# Substitutions in a nanobody designed against RecU

The target is RecU from Pseudomonadota, a resolvase that cuts Holliday junctions in DNA. The site spans a helix, neighboring strands and nearby loops.

Target sequence: MRNTGKPTERMFEGSIDALGKQGYYYRIKDAAAIKGLTGRVGTGVDATPSDYICAVKGTTFFCEVKSTQHATLFEFKMLQKGQNAHGKRIIAAGGNYLVMIHRMLTDEWFLVAKKTLVDHETATGRKSITWEELGTFRCTVEKTPAGTRPRW

Starting nanobody (VHH): QVQLQESGGGLVQAGGSLRLSCAASERLSGIDYVGWFRQAPGREREFLAQIMWSIGVTYYAESVKDRTTISRDNAKNTVYLEMNNLNADDTGIYFCAASRGYSGYKAEYFDYWGQGTQVTVSS

In silico complex, binder last:
């Protein structure tokens, strides 16, 4: 849980920066983090729609970026409740909503439509997906001195 | 219903390349993934590659990623598979498949299938 996701986000951002003019990201500030830093009271701060808004090779999408050290699966509880509500609305409107998952133990990266994870939960009744089940969503990666990052 | 038609199979020399096409009978809107599988005689269908239709992100099986390219043409409702440096183990029936949401590494997760096209690699 701790702040183990910072290297993951840096690698993700670097992967888009590597595209030069073909890549753009905007990191959306976490409303809960802002609330915790300011100590503000009495405002209902809505969850942000995702961690990032991206444009990559002509396609615009919202993107959650998550990492985990779980040996066998990715748990859907890693996806924020408020972001799930936004994701469902974006998908229903025909928008693109992706989840980039960093498997820290093997330094692998997976890119999957949020709709795919929702459909998996509906079809199976499970609140998780195994690394084996995600296998066809594995990204090609680039090695850097700081670790791997996805190649777009 | 979406109907998928593969083309481009046939006899190929070892060391050569293949380029297969998969034409859809109607727009692929509402389709999340289009993929390619193959089946060698006496074996189960093997995943080769898939493309996320909406944004064009591509995925490859590890065993073929260094010599395989999947691509799409939105205007033609068509997905392509190119594979280089063929050998006898690449002989089989190549299938195009599409999924409306849930997809995984197994063929059973794809909703629509073409009839397949035979590729035979000779020395």
């Amino acid at each position: 849980m701790r702040n183990t996701g910072k290297p993951t986000e840096r690698m993700f951002e670097g992967s888009i920066d590597a595209l030069g003019k073909q890549g753009y990201y905007y990191r959306i500030k976490d409303a809960a983090a802002i609330k915790g830093l300011t100590g503000r009271v009495g405002t209902g701060v809505d969850a942000t729609p995702s961690d990032y808004i991206c444009a990559v090779k002509g396609t615009t999408f919202f993107c959650e970026v998550k990492s985990t050290q779980h040996a066998t699966l990715f748990e859907f509880k890693m996806l924020q409740k408020g972001q799930n509500a936004h994701g469902k609305r974006i998908i229903a409107a025909g928008g693109n909503y992706l989840v980039m998952i960093h498997r820290m133990l093997t330094d692998e990266w997976f890119l999957v439509a949020k709709k795919t994870l929702v459909d998996h939960e509906t079809a199976t009744g499970r609140k998780s997906i195994t690394w084996e089940e995600l296998g066809t969503f594995r990204c090609t990666v680039e090695k850097t001195p700081a670790g791997t990052r996805p190649r777009w | 219903q979406v109907q998928l038609q593969e083309s481009g199979g046939g006899l190929v020399q070892a060391g050569g390349s293949l380029r297969l096409s998969c034409a859809a009978s109607e727009r692929l809107s509402g389709i999340d993934y289009v993929g390619w599988f193959r089946q060698a005689p006496g074996r189960e269908r093997e995943f080769l590659a898939q493309i996320m239709w909406s944004i064009g992100v591509t995925y490859y099986a590890e065993s073929v990623k260094d010599r395989t390219t999947i691509s799409r043409d939105n205007a033609k409702n068509t997905v392509y598979l190119e594979m280089n440096n063929l050998n006898a183990d690449d002989t089989g029936i190549y299938f195009c498949a599409a999924s409306r949401g849930y997809s995984g590494y197994k063929a059973e997760y794809f909703d629509y299938w073409g009839q397949g096209t035979q590729v035979t690699v000779s020395s």

All structures and outcomes here are computed rather than measured, so read each effect on binding as a prediction. Numbering is sequential along each chain.

Initially, the binder's CDR1 and CDR3 meet the target helix around Thr116, while CDR2 covers the strands around target Leu98 and Leu111. Each candidate is made from, and compared with, the incumbent, the best design so far.

## Tyr105→Leu

The calculation favors Tyr105→Leu, which becomes the incumbent. In CDR3, tyrosine lies against target Glu132, Glu133 and Thr136, whereas leucine meets Thr116, His120, Ile129 and Phe137. These less acidic surroundings may suit a smaller, nonpolar side chain.

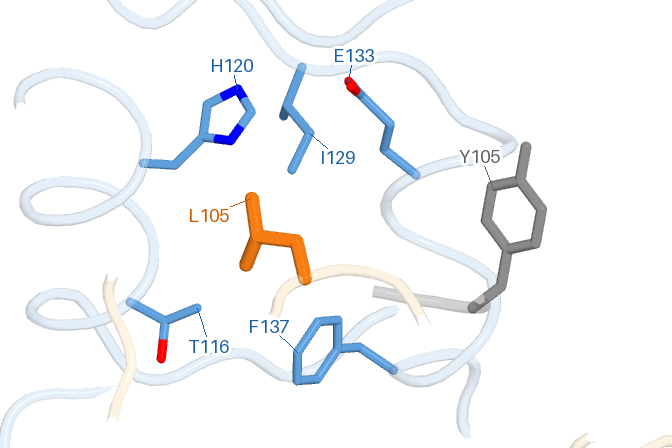
Tyr105→Leu, with the old binder overlaid on the new pose, shows the old side chain in gray, the new in orange, and target Thr116, His120, Ile129 and Phe137 in blue. These views use one predicted model apiece and draw its polar contacts as dashes; some don't hold up in repeat predictions, and the text doesn't count them.

## Tyr59→Phe

Tyr59→Phe makes little difference, so the incumbent stays. This CDR2 tyrosine hydrogen-bonds to the target's Leu111 backbone and touches Phe137 and Arg138. Phenylalanine loses the bond but rests against target Leu111, Thr136 and Phe137, suggesting that the hydroxyl is dispensable.

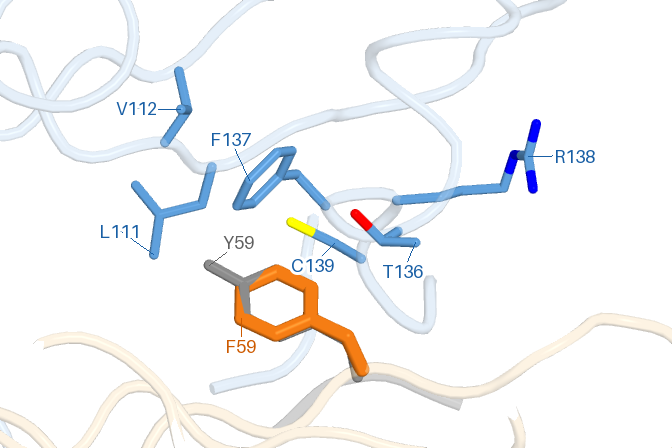
Tyr59→Phe is shown beside target Leu111, Thr136 and Phe137.

## Tyr33→Gly

Tyr33→Gly is strongly disfavored. The CDR1 tyrosine hydrogen-bonds to target Thr116 and the Ala113 backbone, and packs against Thr116 and Phe137. Glycine keeps no stable contact, and the pose shifts. Binder Tyr102 gains contacts, but binder Asp32 loses its salt bridge to target Lys115, and binder Gln50 its bond to the target's Thr136 backbone.

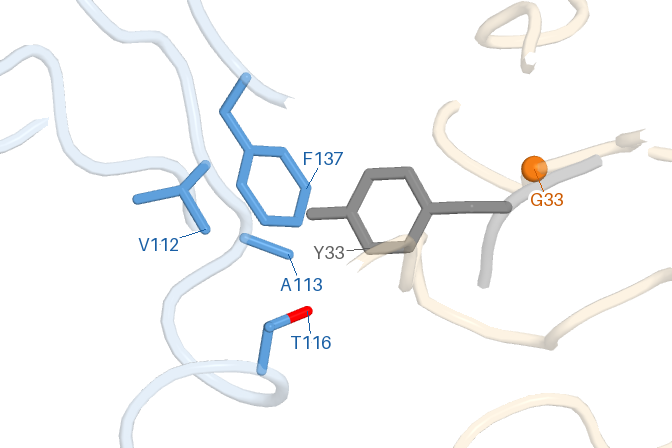
Tyr33→Gly appears with target Ala113, Thr116 and Phe137.

## Tyr59→Asp/Leu105→Phe/Ala107→Pro

The calculation strongly disfavors Tyr59→Asp/Leu105→Phe/Ala107→Pro and finds no reliable pose. A charge replaces the ring beside target Phe137, binder position 105 grows, and proline constrains CDR3 where alanine has no lasting contact. Any of these could be responsible.

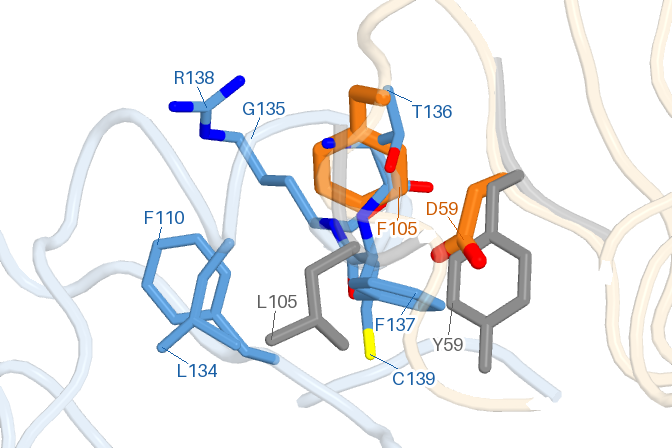
Tyr59→Asp/Leu105→Phe is overlaid on the earlier pose, near target Thr136, Phe137 and Arg138.

## Tyr33→Phe/Ser54→Thr/Lys106→Gly

Tyr33→Phe/Ser54→Thr/Lys106→Gly is disfavored by a wide margin. Binder Phe33 retains target Phe137 but loses the hydrogen bonds, and binder Gly106 gives up lysine's contact with target Glu133. Binder Thr54 rests on target Thr59, which serine only grazes. The binder's Asp32 salt bridge also disappears. This candidate cannot separate the substitutions' effects.

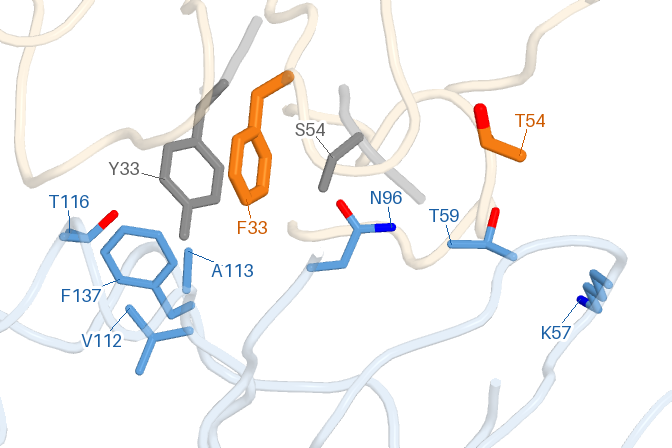
Tyr33→Phe/Ser54→Thr is drawn with target Thr59, Asn96, Thr116 and Phe137.

## Tyr59→Leu

Tyr59→Leu is heavily disfavored. No dependable pose emerges, so the new contacts are unknown. Since phenylalanine is tolerated, the surface around target Phe137 seems to need a flat ring more than hydrophobicity alone.

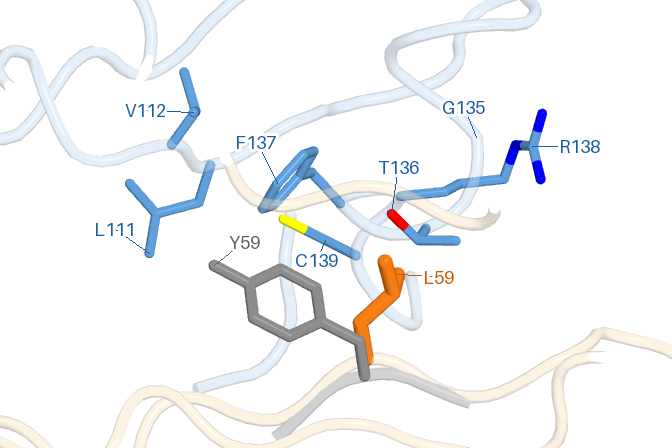
Tyr59→Leu is placed on the earlier pose, beside target Leu111, Phe137 and Arg138.

## Tyr59→Ile

The calculation also strongly disfavors Tyr59→Ile, again without a trustworthy pose. A branched aliphatic chain apparently cannot reproduce the ring's fit against target Phe137.

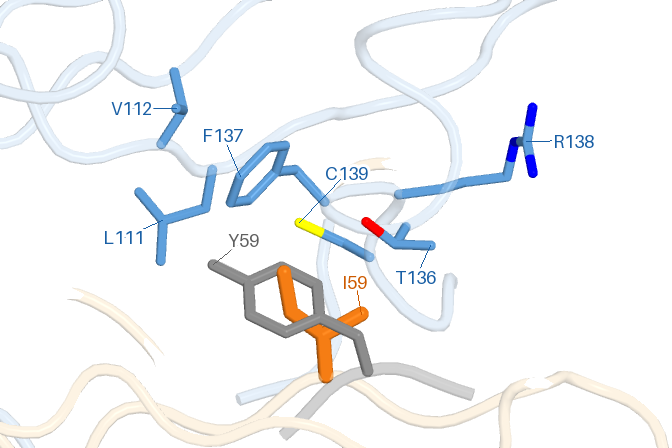
Tyr59→Ile is shown with target Leu111, Phe137 and Arg138.

## Val57→Tyr

Val57→Tyr is strongly favored and is carried forward. Valine in CDR2 touches target Leu111 and Trp152. Tyrosine keeps both, reaches target Cys139 and hydrogen-bonds to the Arg151 backbone. Its ring probably covers this nonpolar patch more fully while delivering a hydroxyl to the main chain. Elsewhere, binder Met52 picks up target Ala113.

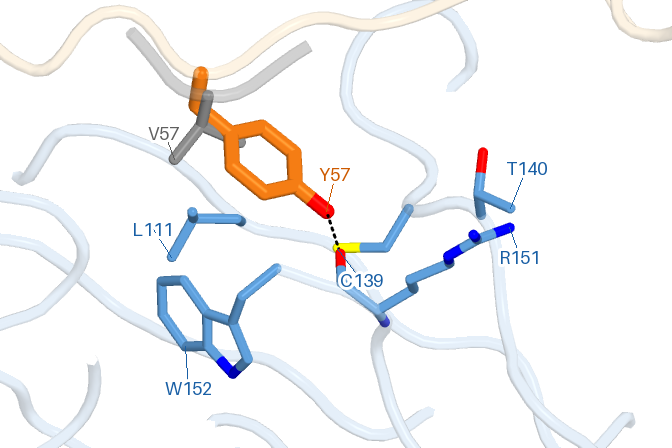
Val57→Tyr appears among target Leu111, Cys139, Arg151 and Trp152.

## Tyr33→Phe

On its own, Tyr33→Phe is disfavored. The ring still meets target Phe137 but no longer bonds to or packs against Thr116. Glycine's larger penalty, in an earlier incumbent, suggests that ring and hydroxyl both contribute.

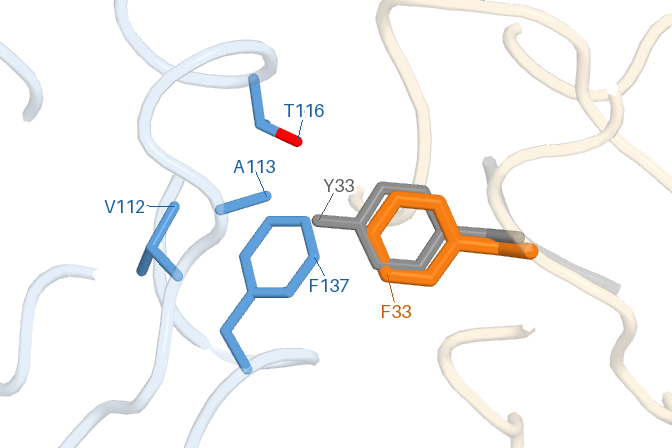
Tyr33→Phe is drawn beside target Thr116 and Phe137.

## Tyr102→Pro

The calculation is indifferent to Tyr102→Pro, and the incumbent stands. Both residues lie against target Asp119 and His120, so this CDR3 contact with the helix appears not to require an aromatic ring.

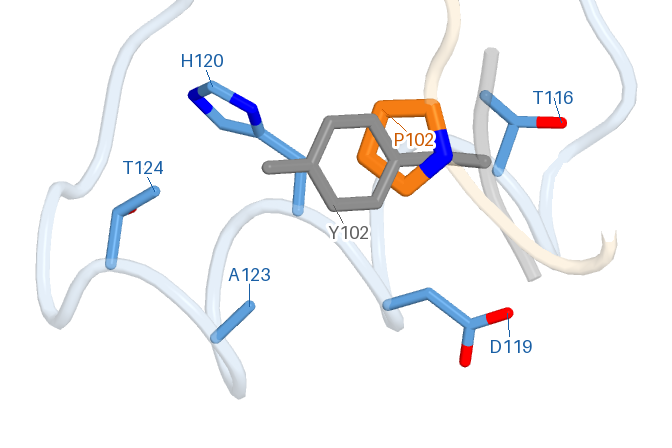
Tyr102→Pro is shown near target Asp119 and His120.

## Leu105→Val

Leu105→Val comes out about even and is not kept. Leucine, now beside target Gly135 and Thr136, gives way to a valine touching target His120 and Glu133. The changing partners suggest a loosely constrained position.

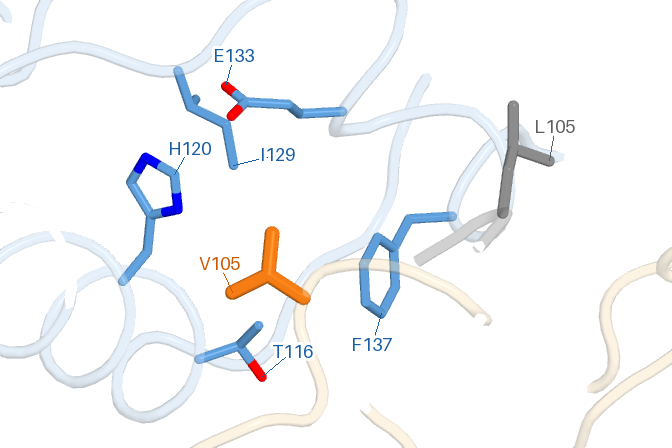
Leu105→Val, with the old binder overlaid on the new pose, appears near target His120 and Glu133.

## Tyr57→Leu

Tyr57→Leu is sharply disfavored. Leucine holds only target Leu111, losing Cys139, Trp152 and the bond to the Arg151 backbone. It is probably too short to span the patch.

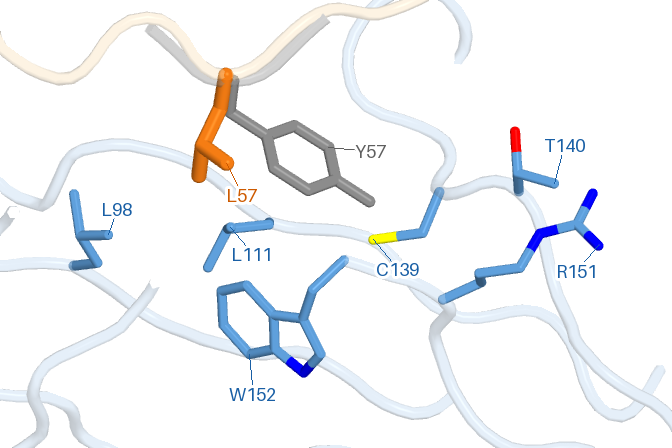
Tyr57→Leu is drawn with target Leu111, Cys139 and Trp152.

## Tyr102→Phe/Leu105→Lys/Tyr109→Val

The calculation favors Tyr102→Phe/Leu105→Lys/Tyr109→Val, making this CDR3 candidate the incumbent. Binder Phe102 keeps target Asp119 and His120 and adds Thr116. Binder Val109 reaches target Phe137, where tyrosine had no stable partner, while binder Lys105 loses leucine's contacts. The added packing may outweigh that loss, but no single substitution can be credited.

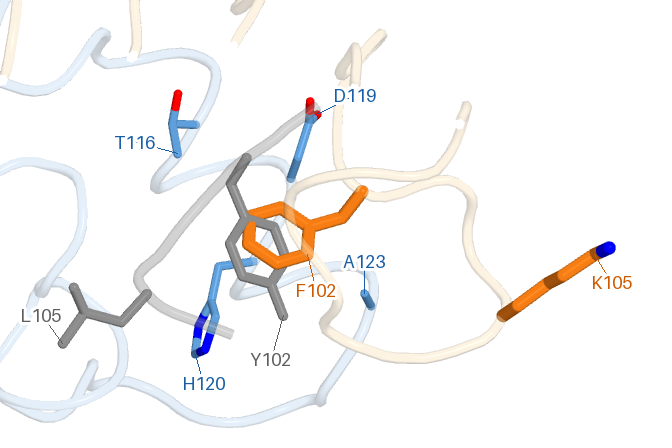
Tyr102→Phe/Leu105→Lys, with the old binder overlaid on the new pose, is shown by target Thr116, Asp119 and His120.

## Tyr57→Val

The reversion Tyr57→Val is strongly disfavored. Valine retains target Leu111 and Trp152 but loses Cys139 and the Arg151 backbone bond, supporting the idea that reach matters.

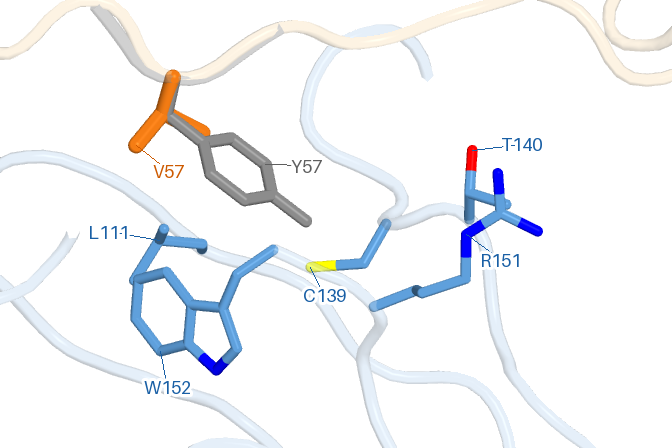
Tyr57→Val appears beside target Leu111, Cys139, Arg151 and Trp152.

## Asp32→Pro/Tyr57→Pro/Gly101→Ser

Asp32→Pro/Tyr57→Pro/Gly101→Ser is heavily disfavored and cannot be placed reliably. It removes the charge paired with target Lys115 and the ring against Trp152, and adds a side chain where glycine skims Lys115 and Asp119. The prolines may also distort the binder's loops, though the causes are inseparable here.

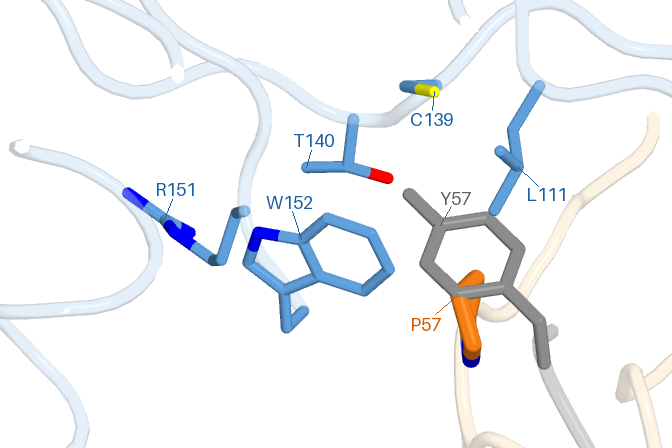
Tyr57→Pro is shown with target Leu111, Cys139 and Trp152.

## Tyr57→Met

The calculation disfavors Tyr57→Met, leaving the incumbent in place. Methionine reaches target Leu111, Cys139 and Trp152 but lacks the Arg151 backbone bond. Its milder penalty than valine's or leucine's suggests that packing supplies part of tyrosine's advantage, with the hydroxyl or rigid ring supplying the rest.

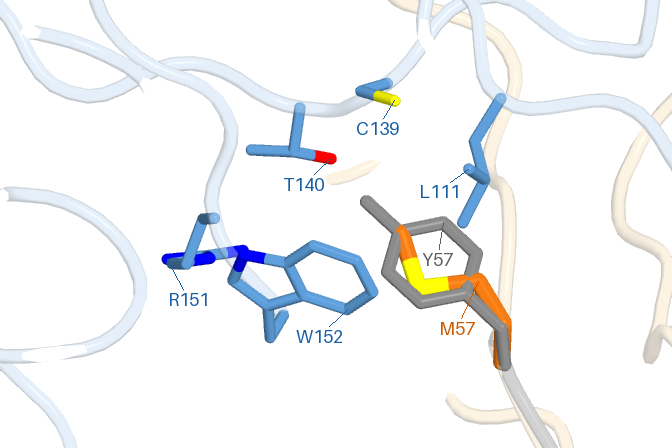
Tyr57→Met is drawn among target Leu111, Cys139, Arg151 and Trp152.

## Final design: Val57→Tyr/Tyr102→Phe/Tyr105→Lys/Tyr109→Val

The best design overall is strongly favored over the start, and its interface is predicted with confidence.

Final sequence: QVQLQESGGGLVQAGGSLRLSCAASERLSGIDYVGWFRQAPGREREFLAQIMWSIGYTYYAESVKDRTTISRDNAKNTVYLEMNNLNADDTGIYFCAASRGFSGKKAEVFDYWGQGTQVTVSS

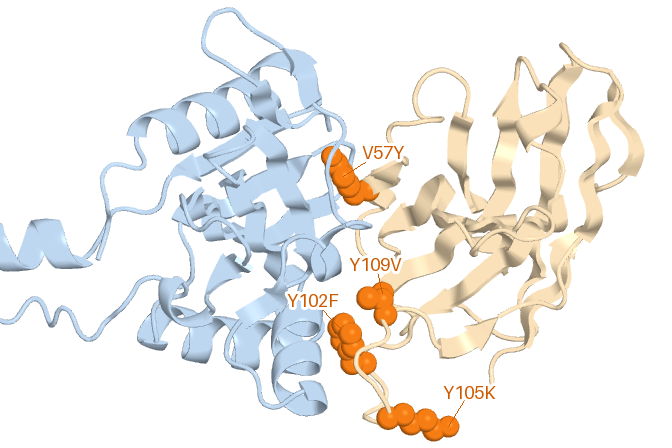
The whole final complex shows the target in pale blue, the binder in pale orange, and side chains that differ from the start as orange spheres.

## What the predictions favor against RecU

The predicted interface rests on aromatic binder residues. Position 33 prefers tyrosine, bonding to target Thr116 and covering Phe137. Position 57 also prefers tyrosine, spanning target Leu111, Cys139 and Trp152 to reach the Arg151 backbone. Binder position 59 accepts tyrosine or phenylalanine.

Around these, binder Asp32 pairs with target Lys115, binder Phe47 and Gln50 meet target Thr136, and binder Met52 and Ile55 cover the strands, although none is tested alone. CDR3 is more permissive: proline at 102 and valine at 105 are tolerated, and Phe102, Lys105 and Val109 are favored as a set.

The predictions argue against removing the binder's ring or hydroxyl at 33, replacing its tyrosine at 57 with an aliphatic residue, or putting a branched aliphatic chain at 59.